The target is a SIS domain-containing protein from Catenibacterium, possibly a single domain of it.

Target sequence: MEHIKSNDYLDRLKKAADLIKGADSFQILGLGVCRDIAKYTARRFCRAGFYCYGIDDVNYPILEVPEGTHSVILIIYNDFYQKVIFDQINRYKSKNYTIIMISLAHIGKFSQLCDLTIYASNGIMKVGQVESGVPMLYTLEKLTDEVIK

Starting antibody Fv, with heavy (HC) and light (LC) chains each numbered sequentially: VH: EVQLQESGPSLVKPSQTLSLTCSVTGDPSKADSLSWIRKFPGNKLEYMGYILSSDNTKYHPSLKSRISITRDTSKNQHYLQLSSVTTEDTATYYCANFNLEYWGEGTLVTVSA VL: DIVLTQSPATLSVTPGDSVSLSCRASQSIYRDLHWYQQKSHESPRLLIKYASKLASGIPSRFSGSGSGTDFTLSINSVETEDFGMYFCQQDDEFPATFGGGTKLEIK

Co-folded model of the target and the binder:
Amino acid sequence: MEHIKSNDYLDRLKKAADLIKGADSFQILGLGVCRDIAKYTARRFCRAGFYCYGIDDVNYPILEVPEGTHSVILIIYNDFYQKVIFDQINRYKSKNYTIIMISLAHIGKFSQLCDLTIYASNGIMKVGQVESGVPMLYTLEKLTDEVIK
Amino acid sequence: EVQLQESGPSLVKPSQTLSLTCSVTGDPSKADSLSWIRKFPGNKLEYMGYILSSDNTKYHPSLKSRISITRDTSKNQHYLQLSSVTTEDTATYYCANFNLEYWGEGTLVTVSA
Amino acid sequence: DIVLTQSPATLSVTPGDSVSLSCRASQSIYRDLHWYQQKSHESPRLLIKYASKLASGIPSRFSGSGSGTDFTLSINSVETEDFGMYFCQQDDEFPATFGGGTKLEIK
């Protein structure tokens, strides 16, 4: 509650939205539980007229784009698949993508690799025995609203 | 167990290029990704940039036009080049692993006419 | 760039005293704050990572606390080898930045 009202959280969301608005290409990546959230978010952007590709297969080649193209990838992270996420960051960095990360968990070393990081929550929220995706969904819907307005 | 050692000239003239080498010995798995940091007179530390094991680099914005970080994995060496130096680039230069846990001894570089 | 402000600039103490050093960030850096010790003519030595985690080989008299913008390094019962410079460092945003340092000196 306090976290999602903080100036830092809101300022980072505005910065992320500015980067996305300026992009020629916008993609979103999530793995495991975050995969469905990423696909849902991509569909929301598309329904609002803002194209976003939800990545289905991390082994697909990264599309070569014309020089001078501004490309953004949004990675949603929950402390799982760290090795795969690191490999993907390196792949996208080698293609000069702007990298934004939104995380349910402590970002650690990834914070220096990304252009912008946002914590979706102050800590892990559980519903029963299962880690909740609600803070991530809330953050992504806030971000979508910022991009579209 | 990893050891880092900077080497290069201790005196560089203004407008020249500062070139330093960081040699890595011991456990090479800790040296694949590396950072360069400098300490100015007056104890001000500045993070200059990094190179990852994938050869991806990222540089401090104020240095972006003048800095190059490279590596040679066959020699376990990393290199720093800083072009068009001025007296304001006088500092002790350190290499360190990416996470800044292991630091070299540092080498003082003086830029003067 | 995120500015880290350390206080006091100098702290004069007698061995055996307990001290606290402050580091304040210009914006929230969560817990991405690290502490280093640097003695004369030596390279920096990592003491505390992620605000409160003791680095390998560091004596337990060192401890760290804080999150957000306000962080503290504490030394319980200062020993003669503890005198020197102390720096905080953040890596929440690139570029990583360092505080101006606190000099811990013998009274």

All structures and binding outcomes described here were computed, and none was measured.

The first round made LC R31N in CDR-L1, where the arginine had no stable contact with the target. As a result, predicted affinity was lost relative to the starting design. The variant could not be placed reliably on the target, and the arginine's contacts did not explain why.

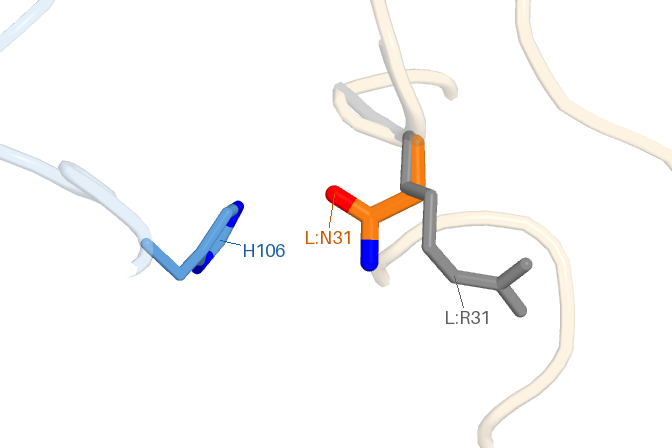
LC R31N is overlaid on the earlier pose near target H106, with the old side chain gray, the new one orange and target residues blue. Dashes in these pictures mark polar contacts in a single prediction; the text follows the consensus of the predictions, so the two can differ.

The second round combined HC N56H in CDR-H2 with LC A96F in CDR-L3. The asparagine rested against target K93, and the alanine grazed target Q112. In simulations, the variant was predicted to bind less favorably than the starting design. No dependable pose emerged. Both substitutions introduced rings that may have crowded the interface, but their effects could not be separated.

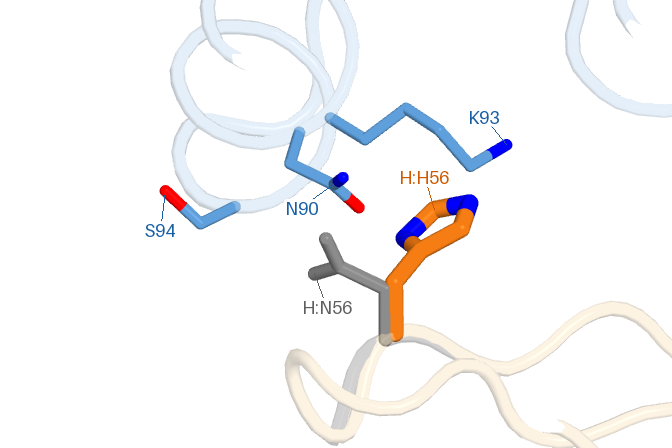
HC N56H is overlaid on the earlier pose beside target N90, K93 and S94.

The third round tested LC Y50S in CDR-L2, where the tyrosine lay against H106 and G108 in a target loop. Modelled binding was impaired. The pose became uncertain, plausibly because serine was too short to replace the broad surface of the ring.

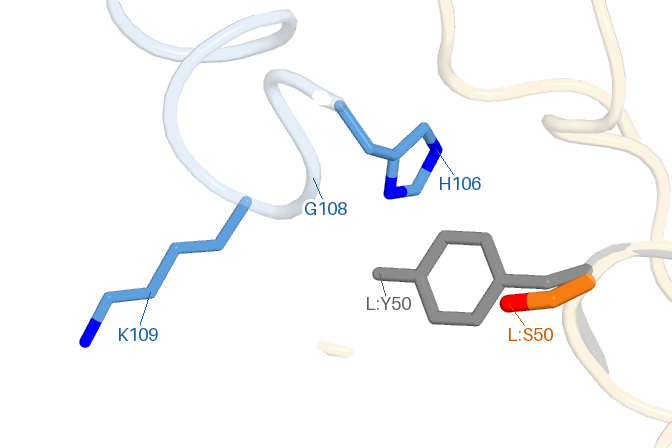
LC Y50S is overlaid on the earlier pose beside target H106, G108 and K109.

The fourth round paired HC Y50I with HC N56T, both in CDR-H2. The tyrosine packed against Q112 and L113 on a target helix and hydrogen-bonded to the Q112 backbone, while the asparagine touched target K93. The predictions marked the pair as a loser for binding. No clear pose was found. Isoleucine could not supply the tyrosine's hydrogen bond, although the threonine may also have contributed.

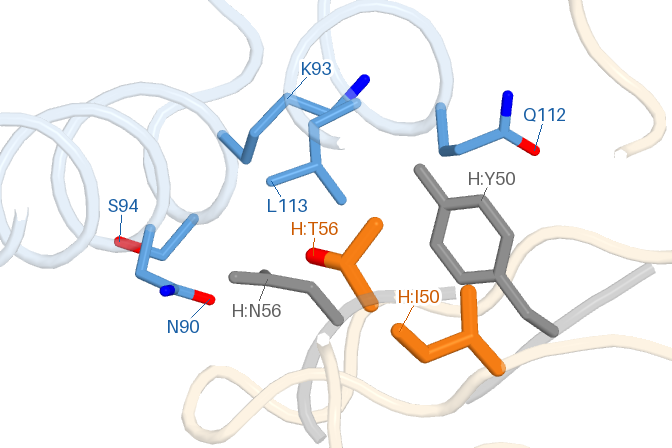
HC Y50I and HC N56T are shown with target N90, K93, S94, Q112 and L113.

The fifth round made HC L52N and HC N56D. The CDR-H2 leucine lay against target N90, K93 and L113, and the asparagine shared the K93 contact. These substitutions were expected to weaken binding. The model settled on no arrangement. Any attraction between aspartate and target K93 may have been outweighed by the loss of the leucine's nonpolar surface, but neither change was tested alone.

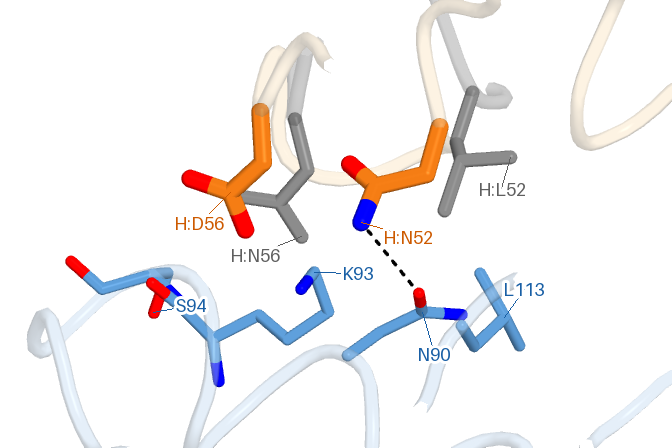
HC L52N and HC N56D are shown with target N90, K93, S94 and L113.

The sixth round combined HC Y50L with HC F98I. The tyrosine contacted target Q112 and L113, and the CDR-H3 phenylalanine packed against target K109 and L113. With these substitutions, computed affinity fell. The variant had no trustworthy pose, suggesting that branched hydrophobic side chains could not stand in for at least one of the flat rings.

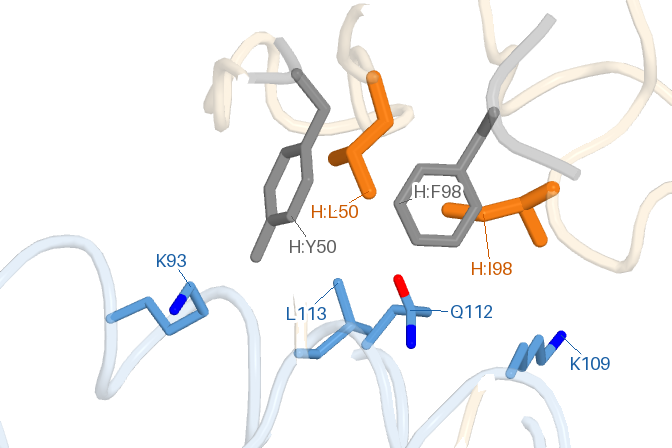
HC Y50L and HC F98I are shown with target K93, K109, Q112 and L113.

The seventh round tested HC N99D in CDR-H3, where the asparagine only brushed the helical target residue K109. In simulations, the variant was predicted to bind far more favorably than the starting design, and it became the best design so far. The aspartate formed a salt bridge with K109. LC D32 gained packing against target G108 and a hydrogen bond to its backbone, and LC D91 gained a hydrogen bond to the target K109 backbone, while LC Y50 lost contact with G108. Adding a complementary charge with almost no change in shape probably helped seat both chains. HC N99D was carried forward.

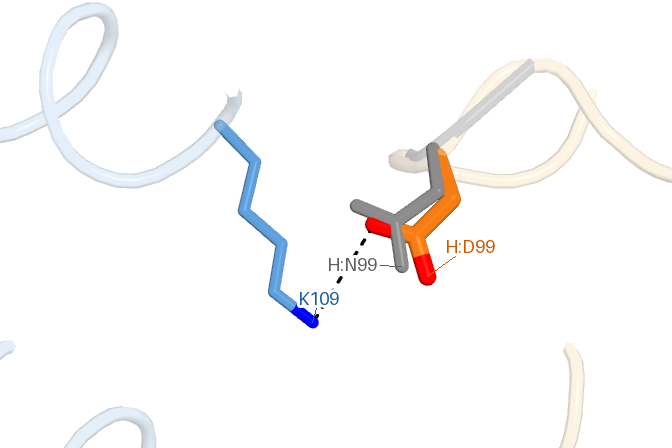
HC N99D is shown beside target K109, with the old binder overlaid on the new pose.

The eighth round tried HC N56H alone, again replacing the asparagine that rested on target K93. Predicted binding was severely impaired relative to the best design so far. No reliable pose remained. Histidine was thus unfavorable without any accompanying substitution, perhaps because its ring fitted poorly against the target helix.

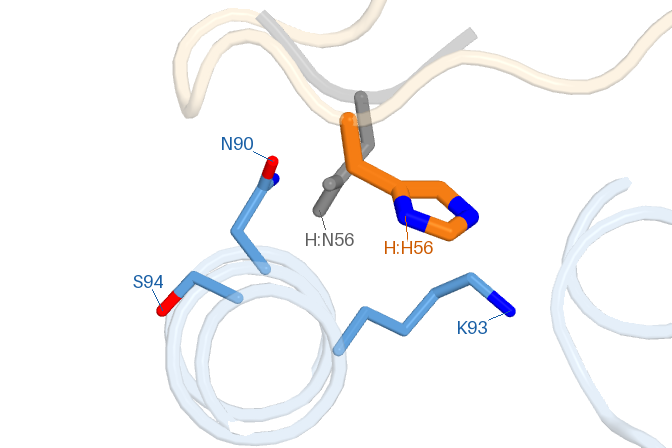
HC N56H is shown with target N90, K93 and S94.

The ninth round paired HC Y50R with LC Y30K. The HC tyrosine engaged target Q112 and L113, while the CDR-L1 tyrosine packed against target H3 and Y119 and hydrogen-bonded to target D8. The calculations made this pair a heavy loser for predicted binding. The complex could not be modelled with confidence. Lost ring packing may have been responsible, as may added positive charge near a surface bearing target R12, K93 and K109.

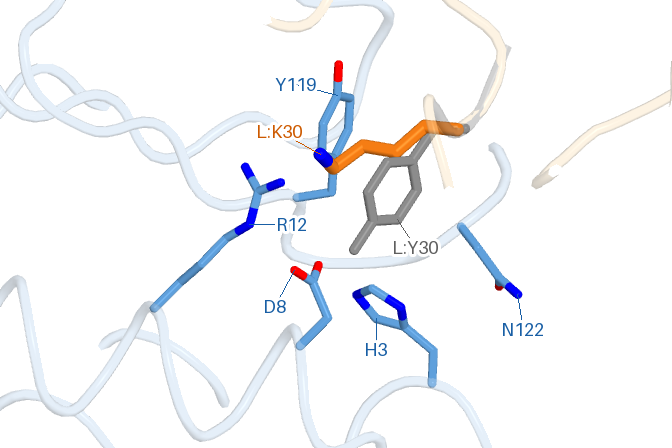
LC Y30K is overlaid on the earlier pose among target H3, D8, R12, Y119 and N122.

The tenth round made HC N56E, at the position touching target K93. This substitution was expected to weaken binding. The glutamate did form a salt bridge with K93, but HC S54 lost its packing and hydrogen bond with target N90, and HC Y50 no longer packed against target Q112. Accommodating the longer side chain may have shifted CDR-H2, so that the new charge pair cost more than it returned.

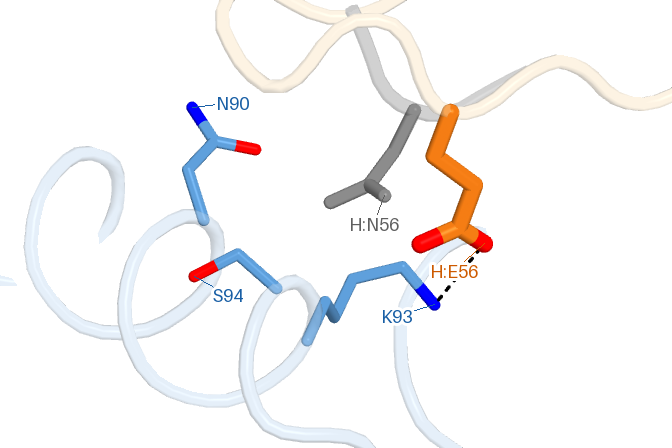
HC N56E is shown with target N90, K93 and S94.

The eleventh round tested LC Y30L, replacing the tyrosine that contacted target H3, D8 and Y119. As a result, much predicted affinity was lost. The pose was left unresolved. Leucine, like the lysine tried earlier, lacked both the aromatic ring and the hydroxyl, so this site probably needed more than hydrophobic bulk.

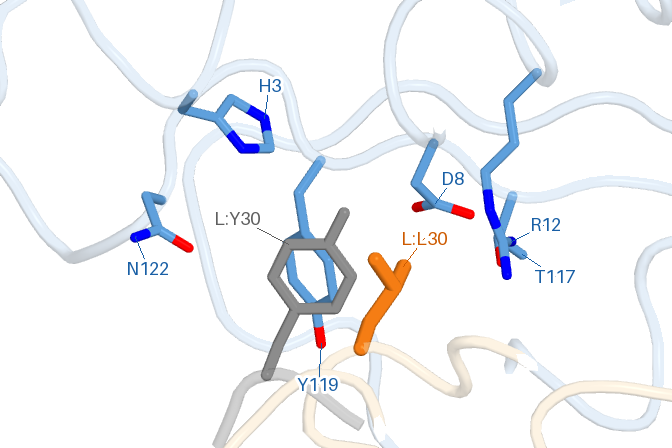
LC Y30L is shown among target H3, D8, R12, Y119 and N122.

The twelfth round combined LC R31S with LC A96F. In the best design so far, the arginine hydrogen-bonded to the backbone of target N122, and the alanine's backbone hydrogen-bonded to target Q112. In simulations, the variant was predicted to bind far less favorably than that design. It had no dependable placement. Serine may have been too short to reach N122, phenylalanine too large beside Q112, or both.

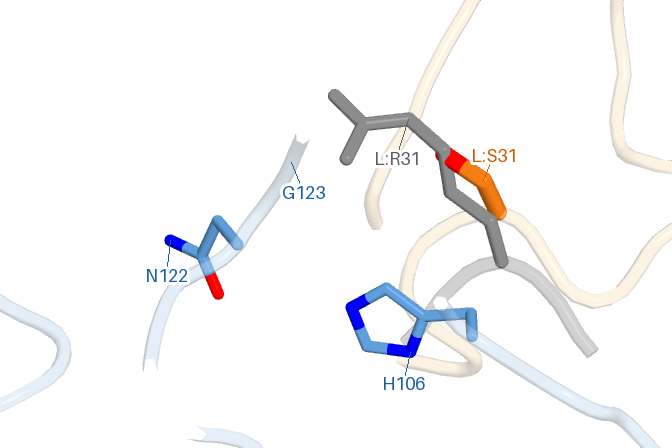
LC R31S is shown with target H106, N122 and G123.

The thirteenth round made LC R31M, replacing the arginine bonded to the target N122 backbone. Modelled binding was greatly impaired. Methionine packed against target H106, and LC Y50 regained target G108. However, the salt bridge from HC D99 to target K109 disappeared, along with the LC D32 hydrogen bond to G108 and HC F98 packing on target F86. The arginine's polar tip may have helped hold the whole Fv in position.

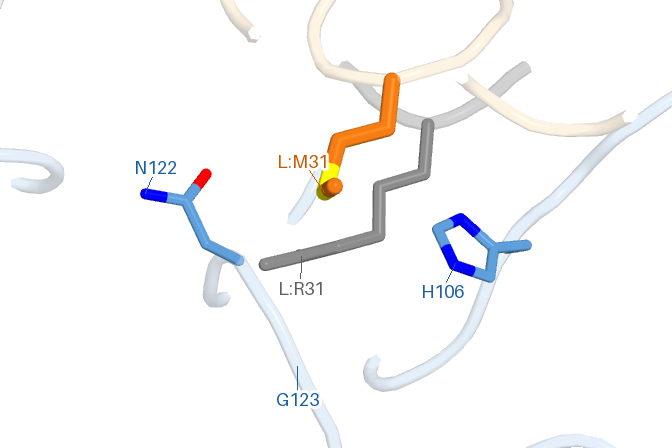
LC R31M is shown with target H106, N122 and G123.

The fourteenth round tested LC F94N in CDR-L3, where the phenylalanine lay against target Q112. The predictions marked it as a major loser for binding. No convincing pose was obtained. Although asparagine can hydrogen-bond with glutamine, Q112 apparently benefited more from a broad nonpolar face to rest against.

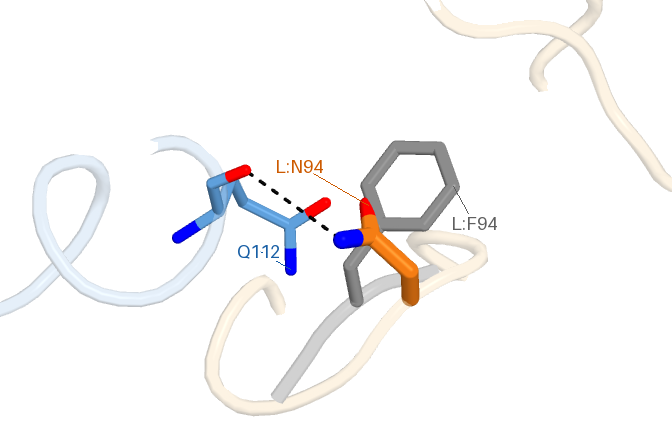
LC F94N is shown beside target Q112.

The fifteenth round made LC R31L, again replacing the side chain that reached the target N122 backbone. This substitution was expected to weaken binding. Leucine only skimmed target H106 and G123. LC D92 lost its salt bridge with target R12, and HC L52 and HC S54 stopped packing against target N90. As with methionine, distant contacts suffered, consistent with a positioning role for the arginine's long reach and polar tip.

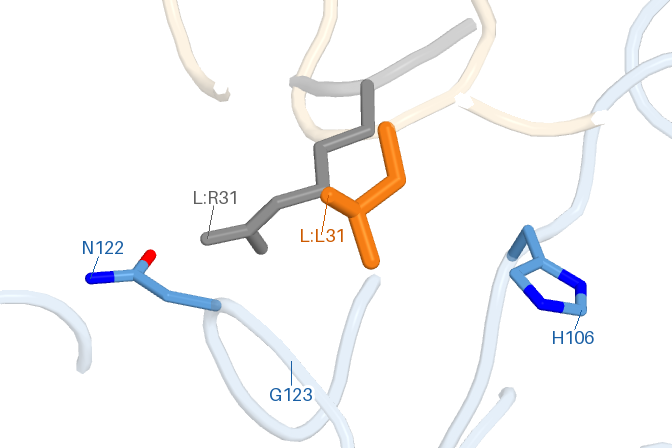
LC R31L is shown with target H106, N122 and G123.

The sixteenth round paired HC K30R in CDR-H1 with LC A96Y. The lysine had no lasting target contact, and the alanine bonded through its backbone to target Q112. With these substitutions, computed affinity dropped sharply. The pose could not be established. Crowding by tyrosine would fit the earlier results with phenylalanine, but LC A96 was never changed alone.

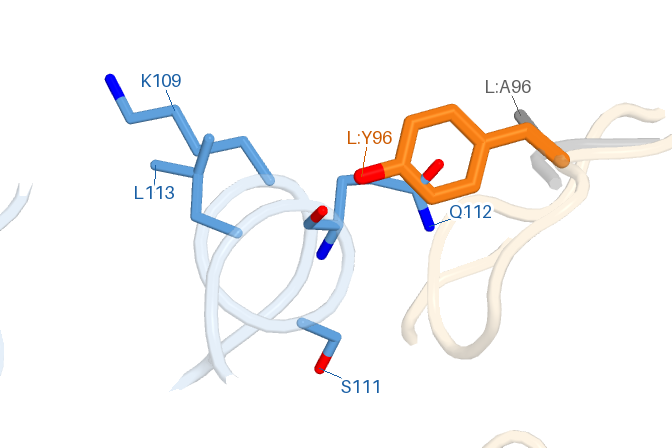
LC A96Y is overlaid on the earlier pose beside target K109, S111, Q112 and L113.

The seventeenth round combined HC A31S in CDR-H1 with HC L52V. The alanine made no regular target contact, while the leucine touched target N90, K93 and L113. In simulations, the variant was predicted to bind more favorably than the best design so far, and replaced it. The serine likewise made no regular contact, and the valine packed only against N90. HC S54 lost a hydrogen bond to N90, although it had one to that residue's backbone in the resulting model. These contacts did not explain the gain. A smaller, still nonpolar side chain may have let CDR-H2 settle more comfortably, but neither substitution could be credited alone.

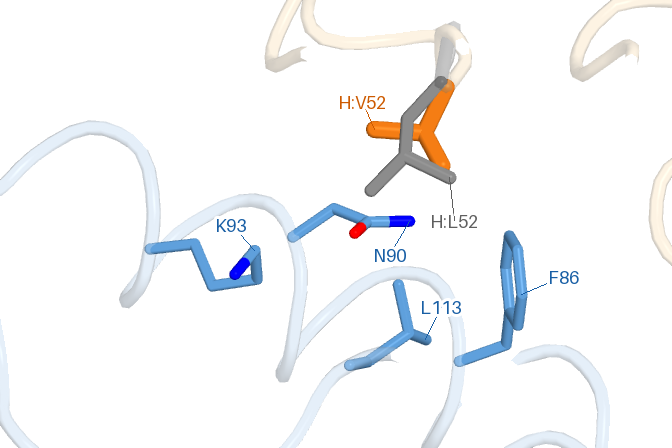
HC L52V is shown with target F86, N90, K93 and L113.

The best design overall carried HC A31S, HC L52V and HC N99D. It was predicted to bind far better than the starting design, with moderate confidence in the modelled interface.

Final sequence: VH: EVQLQESGPSLVKPSQTLSLTCSVTGDPSKSDSLSWIRKFPGNKLEYMGYIVSSDNTKYHPSLKSRISITRDTSKNQHYLQLSSVTTEDTATYYCANFDLEYWGEGTLVTVSA VL: DIVLTQSPATLSVTPGDSVSLSCRASQSIYRDLHWYQQKSHESPRLLIKYASKLASGIPSRFSGSGSGTDFTLSINSVETEDFGMYFCQQDDEFPATFGGGTKLEIK

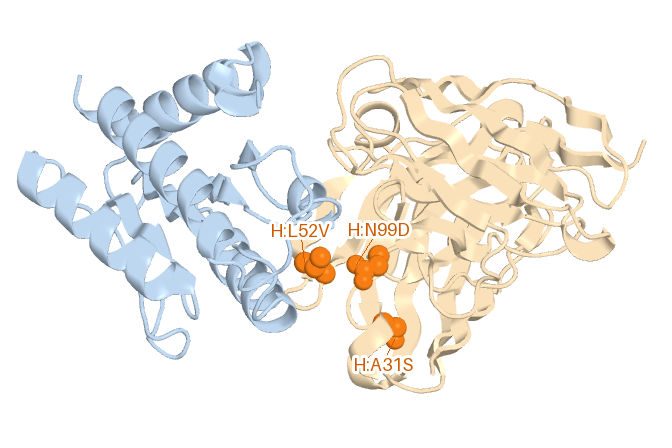
The final complex is shown with the target pale blue, the binder pale orange and the side chains that differ from the start as orange spheres.

Taken together, the predictions favored a binder that surrounded target K109, Q112 and L113 with aromatic rings and well-placed polar groups. The clearest preference was for aspartate at HC position 99, opposite K109, accompanied by hydrogen bonds from LC D32 and LC D91 to the nearby target backbone. LC F94 supplied a ring against Q112, as did HC Y50, while HC F98 lay against K109 and L113, although the two HC rings were only replaced in paired substitutions.

Around this center, the predictions favored tyrosine at LC position 30 for target H3, D8 and Y119, tyrosine at LC position 50 for target H106, and arginine at LC position 31 for the target N122 backbone. The acidic LC D92 paired with target R12. Along target N90 and K93, the best design used compact side chains, with nonpolar valine at HC position 52 and asparagine at HC position 56.

The predictions argued against removing the contacting rings, replacing LC R31 with an uncharged residue or enlarging HC N56 and, less certainly, against adding bulk at LC A96. A new salt bridge was favored when it fitted the existing geometry, and disfavored when it came at the expense of neighboring contacts.